The target is an acylphosphatase from Gammaproteobacteria, a small enzyme of a family that hydrolyses acylphosphates. The sequence shown may be only one domain of it.

Target sequence: MNEQGPICYTGTVSGKVQGVFFRAEARENARRLGLTGWARNLRDGRVEFMVCGDRDPVETFVSWLHQGTPLSKVDEVRLTSAPYKQFSGFEILKDHD

The site combines a helix and the edge of a sheet. The helix offers Arg55, Asp56, Glu59, Thr60, Val62, Ser63 and His66; the strands offer Ile7, Tyr9 and Leu79. It is therefore partly charged, partly polar and partly greasy.

The binder is a nanobody, numbered here straight along its chain, not by an antibody scheme.

Starting binder sequence: QVQLVESGGGLVQAGGSLRLSCAASRRIPNLNYMAWFRQAPGKEREFVAKIFWILGSTTYGDSVKGRFTISRDKGKNTVYLQMDSLKPEDTAVYYCAASTSPYPSTAPERYDYWGQGTQVTVSS

Structure prediction before any mutation:
């Protein structure tokens, strides 16, 4: 899409973000936007993610991460650029410590 | 209610520089983009630059690439436009705008908040 190719970000979302459909909505948003990667719950209550794709769709996804779901309360989103990785889709992974 | 207040406009000779500032009067909930647009007499409002508030990534209009730099200070709710190598064609009223949309856009109708504008005049 752009001249530098697709990008990836990895990070965590803190707050009331587990048990509120956050990962399911992340998957739905990512799939709608043509993004790949994953999301999973961490034992400490955060959601961890990786998201990859074209810059504009990634920005839209990141904007959504700060909004969350109607039942969620997002306190903080931490993001780090990551090397591009190919994923076949966007999946919810098993919980991680 | 949120007000966007521009400052830094004025008269400058061609080749000169100006730095515009735009401060939001309070934090804008769900702010995703801030942008600068400009409008010369008899012309439509033209996209100048935007910045993705969360990550700081920037996009520029073709006519200003390499000469203008948009930046932000999240702590001050302020966006800046550094304008270097100014040309008479840059003469316009410059408007600050903000969007709470998650979708990036260079279209003025996609921006929810607007300042009143500041005049920039570049003389030969």
């Amino acid at each position: 899409m752009n001249e530098q190719g697709p990008i990836c970000y990895t990070g965590t979302v803190s707050g009331k973000v587990q048990g509120v459909f956050f990962r399911a909505e992340a998957r739905e948003n990512a799939r709608r936007l043509g993004l790949t990667g994953w999301a999973r719950n961490l034992r400490d209550g955060r959601v961890e993610f990786m998201v990859c794709g074209d810059r504009d769709p990634v920005e839209t996804f990141v904007s959504w991460l700060h909004q969350g779901t109607p039942l969620s309360k997002v306190d903080e989103v931490r993001l780090t650029s990551a090397p591009y990785k190919q994923f076949s889709g966007f999946e919810i992974l098993k919980d991680h410590d | 209610q949120v007000q966007l207040v521009e400052s830094g406009g004025g008269l400058v000779q061609a080749g000169g520089s100006l730095r515009l500032s735009c401060a939001a009067s309070r934090r804008i909930p769900n702010l995703n983009y801030m942008a600068w647009f400009r409008q010369a007499p008899g012309k439509e409002r033209e996209f100048v630059a935007k910045i993705f508030w969360i990550l700081g990534s920037t996009t520029y209009g073709d006519s200003v690439k390499g000469r203008f730099t948009i930046s932000r200070d999240k702590g001050k709710n302020t966006v800046y436009l550094q304008m270097d190598s100014l040309k008479p064609e840059d003469t316009a009223v410059y408007y600050c705008a903000a969007s709470t949309s998650p979708y990036p856009s260079t279209a003025p109708e996609r921006y929810d908040y607007w300042g009143q504008g500041t005049q920039v005049t570049v003389s030969s």

In the starting model, binder Asn32 and Tyr33 in CDR1 hydrogen-bond to target Ser63 and Glu59. In CDR2, Phe52, Ile54 and Leu55 cover the greasy patch, Ser57 bonds to Glu59, and Thr58 and Thr59 bond to Arg55, Thr58 through its backbone. Lys50 sits near Arg55, a like charge. In CDR3, the backbone of Pro102 bonds to Thr60, Tyr103 rests on Thr60, and Pro104 lies against Asp56.

All structures here, and every gain, loss or lack of change, are computed estimates, not measurements. Each round starts from the current lead, the best design so far.

## Round 1: p.Thr59Tyr

With p.Thr59Tyr in place, the target is predicted to be engaged far worse than by the current lead, which stays as it is. Thr59, in CDR2, hydrogen-bonds to target Arg55. The model finds no reliable placement for Tyr59, so its new contacts cannot be read. Tyrosine keeps a hydroxyl but is much bulkier, and lack of room is one possible reason for the loss.

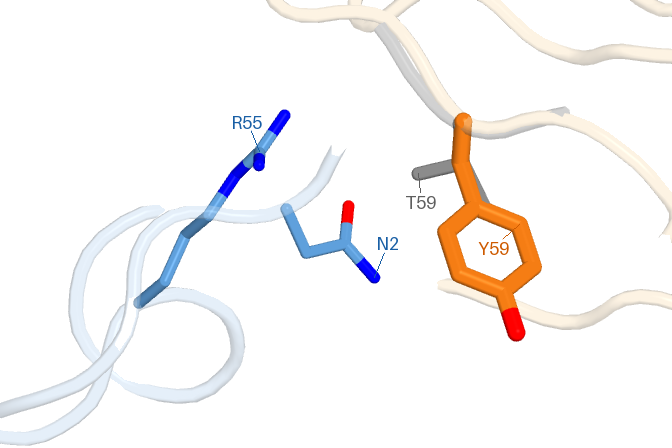
p.Thr59Tyr near target Asn2 and Arg55, with the old side chain gray, the new one orange and the target's residues blue. Throughout, dashed lines are the polar contacts of just the one model drawn; some don't hold up in repeat predictions, and the text doesn't count them.

## Round 2: p.Tyr33Asn

Owing to p.Tyr33Asn, the complex is predicted to weaken greatly, and the lead is unchanged. Tyr33, in CDR1, hydrogen-bonds to target Glu59. Asn33 holds no lasting contact with the target. Asparagine is polar too, but much smaller, so it probably falls short of the glutamate.

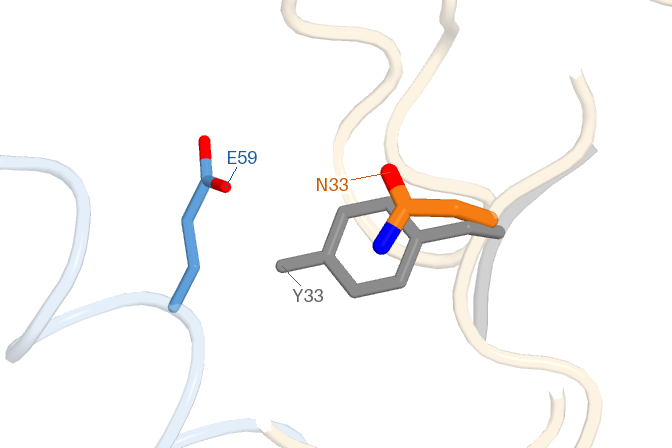
p.Tyr33Asn beside target Glu59.

## Round 3: p.Asn32Glu/p.Phe52Leu

Following p.Asn32Glu/p.Phe52Leu, the binder–target complex shows severely impaired binding in the prediction, so neither swap is kept. In the lead, CDR1 Asn32 bonds to target Ser63, while CDR2 Phe52 lies against Glu59 and Val62. Neither replacement is placed with confidence. Glu32 brings a negative charge towards a helix that already carries Asp56 and Glu59, which may hurt, but the two swaps are not separated.

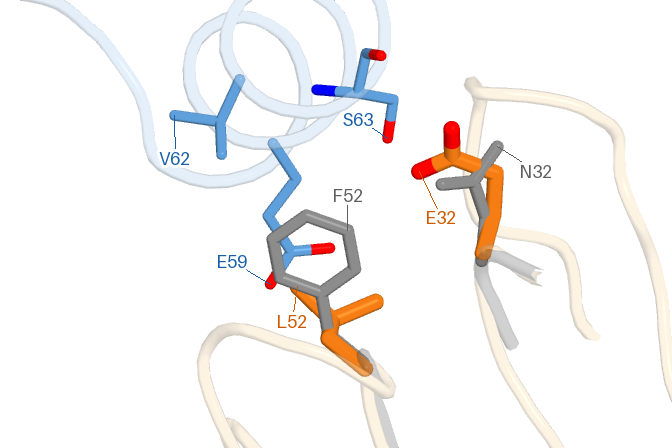
p.Asn32Glu and p.Phe52Leu laid onto the earlier design's pose, with target Glu59, Val62 and Ser63.

## Round 4: p.Thr58Ala/p.Arg110Phe

If p.Thr58Ala/p.Arg110Phe is tested, it should come out behind the current lead, by a plain margin; the lead stands. Thr58, in CDR2, reaches target Arg55 through its backbone, and Ala58 keeps that bond. Position 110, in CDR3, has no lasting target contact before or after. Around them, Ser57 now touches Arg55, while Lys50 is no longer close to Arg55 and Leu55 loses Val62. These small shifts do not clearly explain the drop.

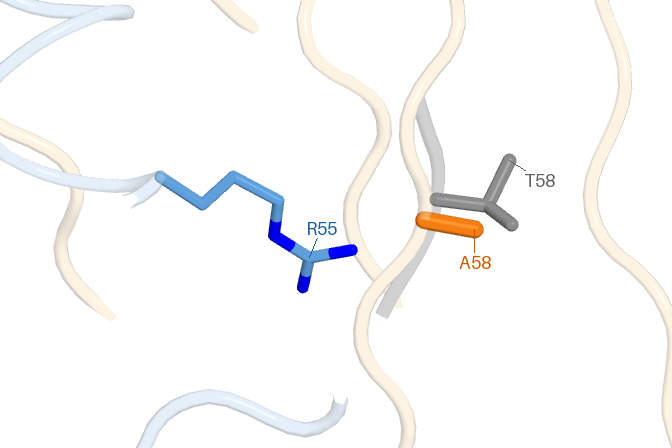
p.Thr58Ala beside target Arg55.

## Round 5: p.Pro102Glu

With p.Pro102Glu in place, the target is predicted to be engaged worse than by the current lead, which is retained. The backbone of Pro102, in CDR3, hydrogen-bonds to target Thr60. Glu102 keeps this bond and adds more: it touches Ser63, Trp64 and Gln67, and hydrogen-bonds to Gln67. The contacts do not explain the loss. A longer list of contacts is evidently no guarantee of a better prediction.

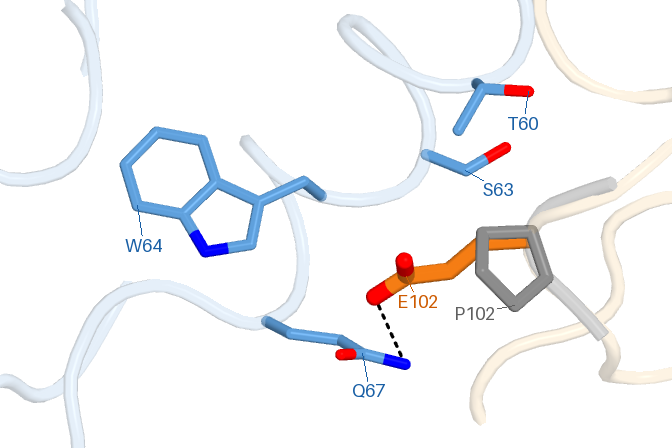
p.Pro102Glu with target Thr60, Ser63, Trp64 and Gln67.

## Round 6: p.Asn32Ser/p.Tyr103Ser

Owing to p.Asn32Ser/p.Tyr103Ser, the complex is predicted to weaken greatly, and the lead carries on unchanged. Ser32 still hydrogen-bonds to target Ser63, as Asn32 does. In CDR3, Tyr103 rests on Thr60, but Ser103 leaves only a trace of that contact. Ser57 gains a contact with Arg55. The loss of tyrosine's large ring is the likelier cause, though the pair was never split.

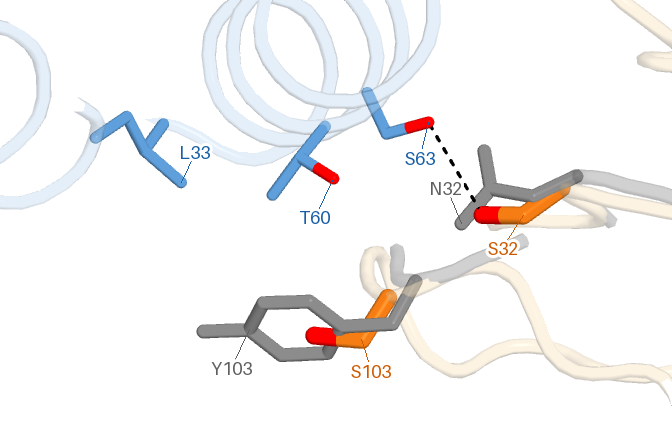
p.Asn32Ser and p.Tyr103Ser with target Leu33, Thr60 and Ser63.

## Round 7: p.Ile54Phe

Following p.Ile54Phe, the binder–target complex shows improved binding in the prediction, and this design becomes the current lead. Ile54, in CDR2, packs against target Val62 and His66. Phe54 keeps both and also reaches Ser63. A larger, aromatic side chain probably covers this stretch of helix more fully. As the only swap in the round, it accounts for the gain.

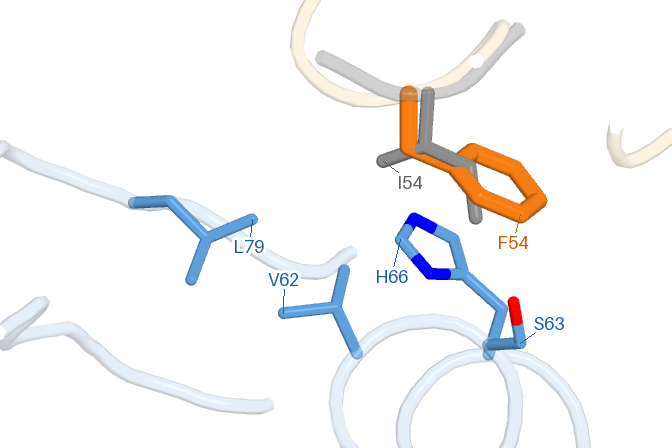
p.Ile54Phe with target Val62, Ser63, His66 and Leu79.

## Round 8: p.Phe54Ile/p.Leu55Ser

If p.Phe54Ile/p.Leu55Ser is tested, it should come out far behind the current lead, so Phe54 and Leu55 stay. Ile54 keeps Val62 and His66, gives up Ser63 and touches Leu79. At the neighbouring CDR2 position, Leu55 packs on target Tyr9 and Leu79, whereas Ser55 hardly meets either. Ser57 gains a hydrogen bond to Arg55, and Lys50 moves out of its range. A small polar serine is a poor match for a greasy patch, which may account for much of the loss.

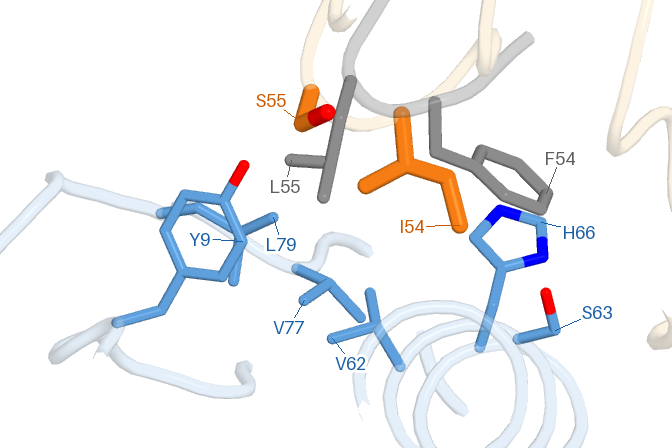
p.Phe54Ile and p.Leu55Ser with target Tyr9, Val62, Ser63, His66, Val77 and Leu79.

## Round 9: p.Pro102Thr/p.Pro104His

With p.Pro102Thr/p.Pro104His in place, the target is predicted to be engaged far worse than by the current lead, which is kept. Both positions are in CDR3. Thr102 holds the backbone bond to target Thr60 and adds contact with Ser63. His104 stays against Asp56, as Pro104 does, and adds a hydrogen bond to it. Phe54 loses Ser63, a small change beside so large a drop. The contacts leave the result unexplained.

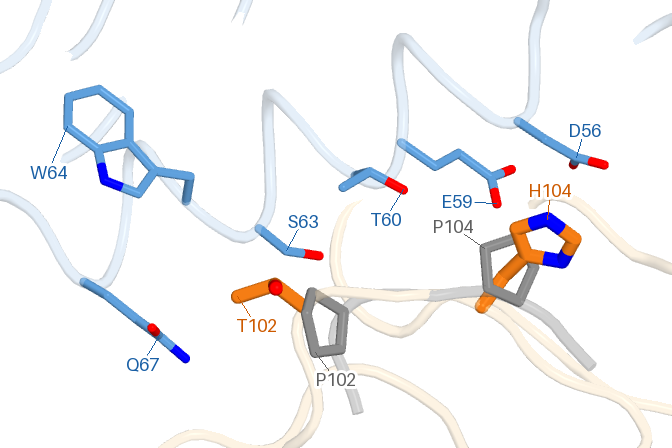
p.Pro102Thr and p.Pro104His with target Asp56, Glu59, Thr60, Ser63, Trp64 and Gln67.

## Round 10: p.Phe54Asn/p.Pro102Ser

Owing to p.Phe54Asn/p.Pro102Ser, the complex is predicted to weaken greatly; the lead remains. Phe54 packs on target Val62, Ser63 and His66, and the Pro102 backbone bonds to Thr60. Neither new residue has a dependable placement. Asn54 swaps a large greasy ring for a small polar group, a likely handicap beside Val62, but the share owed to Ser102 is unknown.

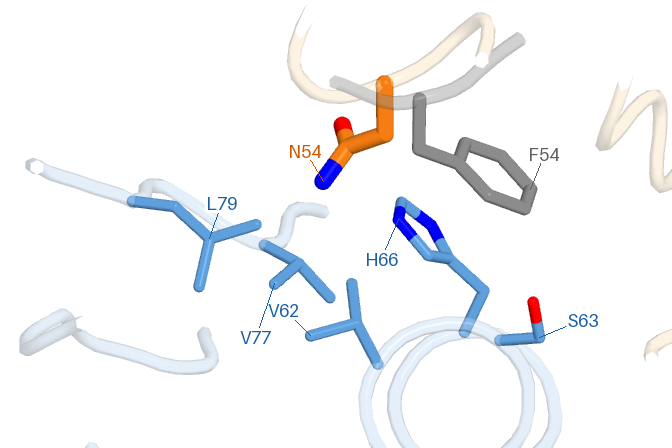
p.Phe54Asn with target Val62, Ser63, His66, Val77 and Leu79.

## Round 11: p.Phe54Ile/p.Thr58Ala

Following p.Phe54Ile/p.Thr58Ala, the binder–target complex shows impaired binding in the prediction, a plain loss, and the lead is not replaced. Ile54 keeps target Val62 and His66 but lets go of Ser63. Ala58 makes the same backbone bond to Arg55 as Thr58. The smaller side chain at 54 is a reasonable suspect, given the reverse swap in round 7, but Ala58 may contribute.

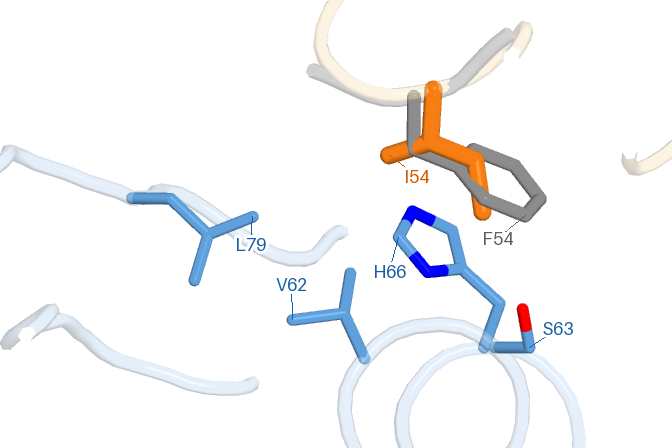
p.Phe54Ile with target Val62, Ser63, His66 and Leu79.

## Round 12: p.Phe52Tyr/p.Leu55Ile

If p.Phe52Tyr/p.Leu55Ile is tested, it should come out far behind the current lead, which stays in place. In CDR2, Phe52 packs on target Glu59 and Val62, and Leu55 on Tyr9 and Leu79. Neither Tyr52 nor Ile55 is modelled with confidence. Both swaps look mild, yet tyrosine adds a polar hydroxyl and isoleucine branches differently from leucine. Which one does the harm is not resolved.

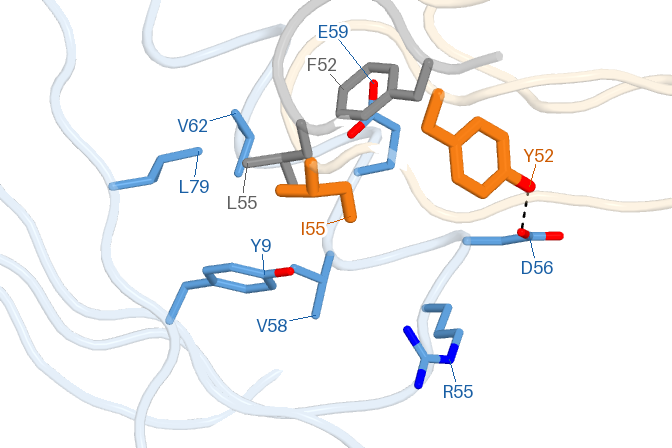
p.Phe52Tyr and p.Leu55Ile with target Tyr9, Arg55, Asp56, Val58, Glu59, Val62 and Leu79.

## Round 13: p.Pro102Gly

With p.Pro102Gly in place, the target is predicted to be engaged far worse than by the current lead, and Pro102 stays. Gly102 keeps the backbone hydrogen bond to target Thr60, so that bond is not enough by itself. Glycine lacks proline's stiffening ring, and a looser CDR3 loop may be the cost, though the contacts cannot show it.

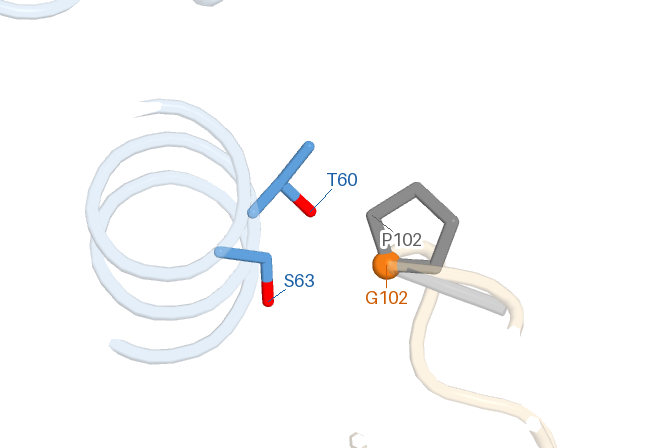
p.Pro102Gly with target Thr60 and Ser63.

## Round 14: p.Ser57Tyr/p.Tyr103Ser

Owing to p.Ser57Tyr/p.Tyr103Ser, the complex is predicted to weaken greatly, leaving the lead as it was. Ser57, in CDR2, hydrogen-bonds to target Glu59, and Tyr103, in CDR3, rests on Thr60. Neither replacement settles into a trustworthy position. Ser103 again removes a large ring, as in round 6, so this result says little about Tyr57 itself.

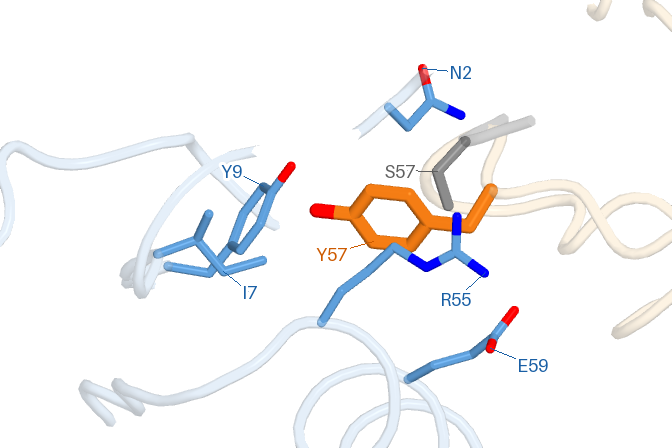
p.Ser57Tyr with target Asn2, Ile7, Tyr9, Arg55 and Glu59.

## Round 15: p.Phe54Tyr/p.Thr58Leu

Following p.Phe54Tyr/p.Thr58Leu, the binder–target complex shows essentially unchanged binding in the prediction, and the lead stays as it is. Tyr54 packs on target Val62, Ser63 and His66, just as Phe54 does. Leu58 keeps the backbone bond to Arg55. Tyrosine retains the aromatic ring, which probably explains why position 54 accepts it.

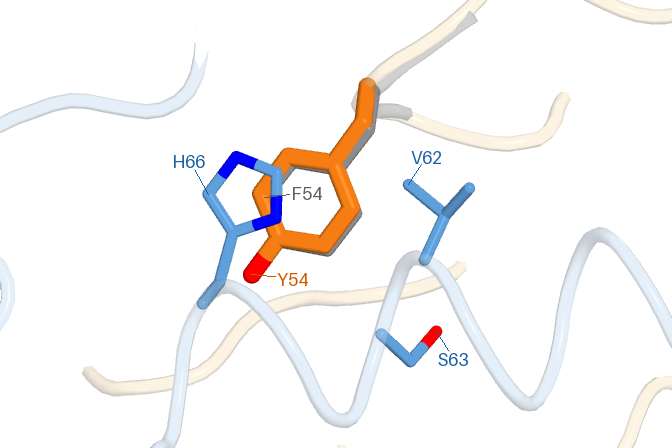
p.Phe54Tyr with target Val62, Ser63 and His66.

## Round 16: p.Phe54Tyr/p.Ser57Phe

If p.Phe54Tyr/p.Ser57Phe is tested, it should come out ahead of the current lead, and it takes over as lead. Tyr54 again matches the contacts of Phe54. Ser57 gives up its hydrogen bond to target Glu59, but Phe57 packs across Ile7, Tyr9, Arg55 and Glu59. The broad new greasy and aromatic contact probably drives the gain. Round 15 fits that reading, but Phe57 was not tried alone.

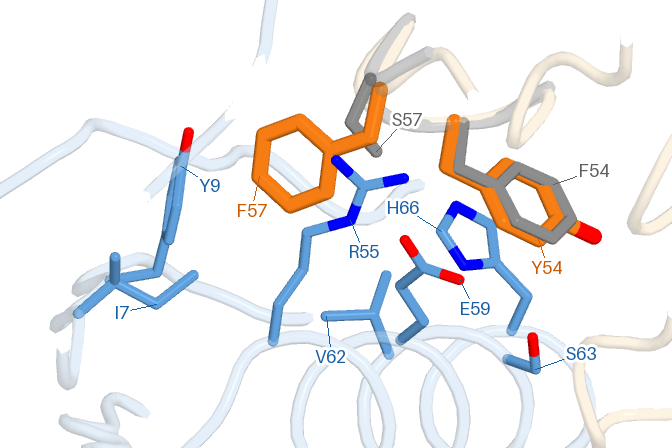
p.Phe54Tyr and p.Ser57Phe with target Ile7, Tyr9, Arg55, Glu59, Val62, Ser63 and His66.

## The final design

The round 16 design is the best overall, and is predicted to be far better than the start. It differs there by p.Ile54Tyr/p.Ser57Phe. Its model also shows Tyr103 hydrogen-bonding to target Arg32.

Final binder sequence: QVQLVESGGGLVQAGGSLRLSCAASRRIPNLNYMAWFRQAPGKEREFVAKIFWYLGFTTYGDSVKGRFTISRDKGKNTVYLQMDSLKPEDTAVYYCAASTSPYPSTAPERYDYWGQGTQVTVSS

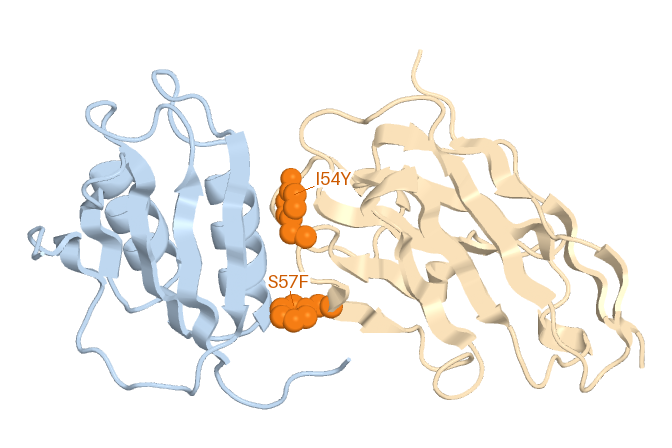
The whole final complex, target pale blue and binder pale orange, with the side chains that differ from the start, Tyr54 and Phe57, as orange spheres.

## What this target wants from a binder

The predictions favor a CDR2 that covers the helix and the sheet edge with large, greasy side chains. Position 54 wants an aromatic ring over Val62, Ser63 and His66: Phe beats Ile directly, and Tyr appears to serve as well. Position 57 seems to gain from Phe across Ile7, Tyr9, Arg55 and Glu59, while Tyr there remains unsettled. Phe52 and Leu55 are best left alone, since every pair that altered either one fell far behind.

Around this patch, polar contacts need the right size. Tyr33 suits Glu59 where Asn fails, and Thr59 suits Arg55 where Tyr fails. Position 58 works through its backbone, so its side chain looks freer: Leu came through level in a pair, though both pairs with Ala lost ground. Asn32 is the safer choice facing Ser63, although neither Glu nor Ser was tested alone.

In CDR3, the predictions favor keeping Pro102. Glu and Gly each lose on their own, and Thr and Ser lose in pairs, even where the bond to Thr60 survives. Tyr103 also merits keeping, as both pairs with Ser there failed badly. Pro104 has only one paired test against it, with His, so its role is less certain. Above all, avoid small polar side chains on the greasy patch, and do not judge a swap by its number of contacts alone.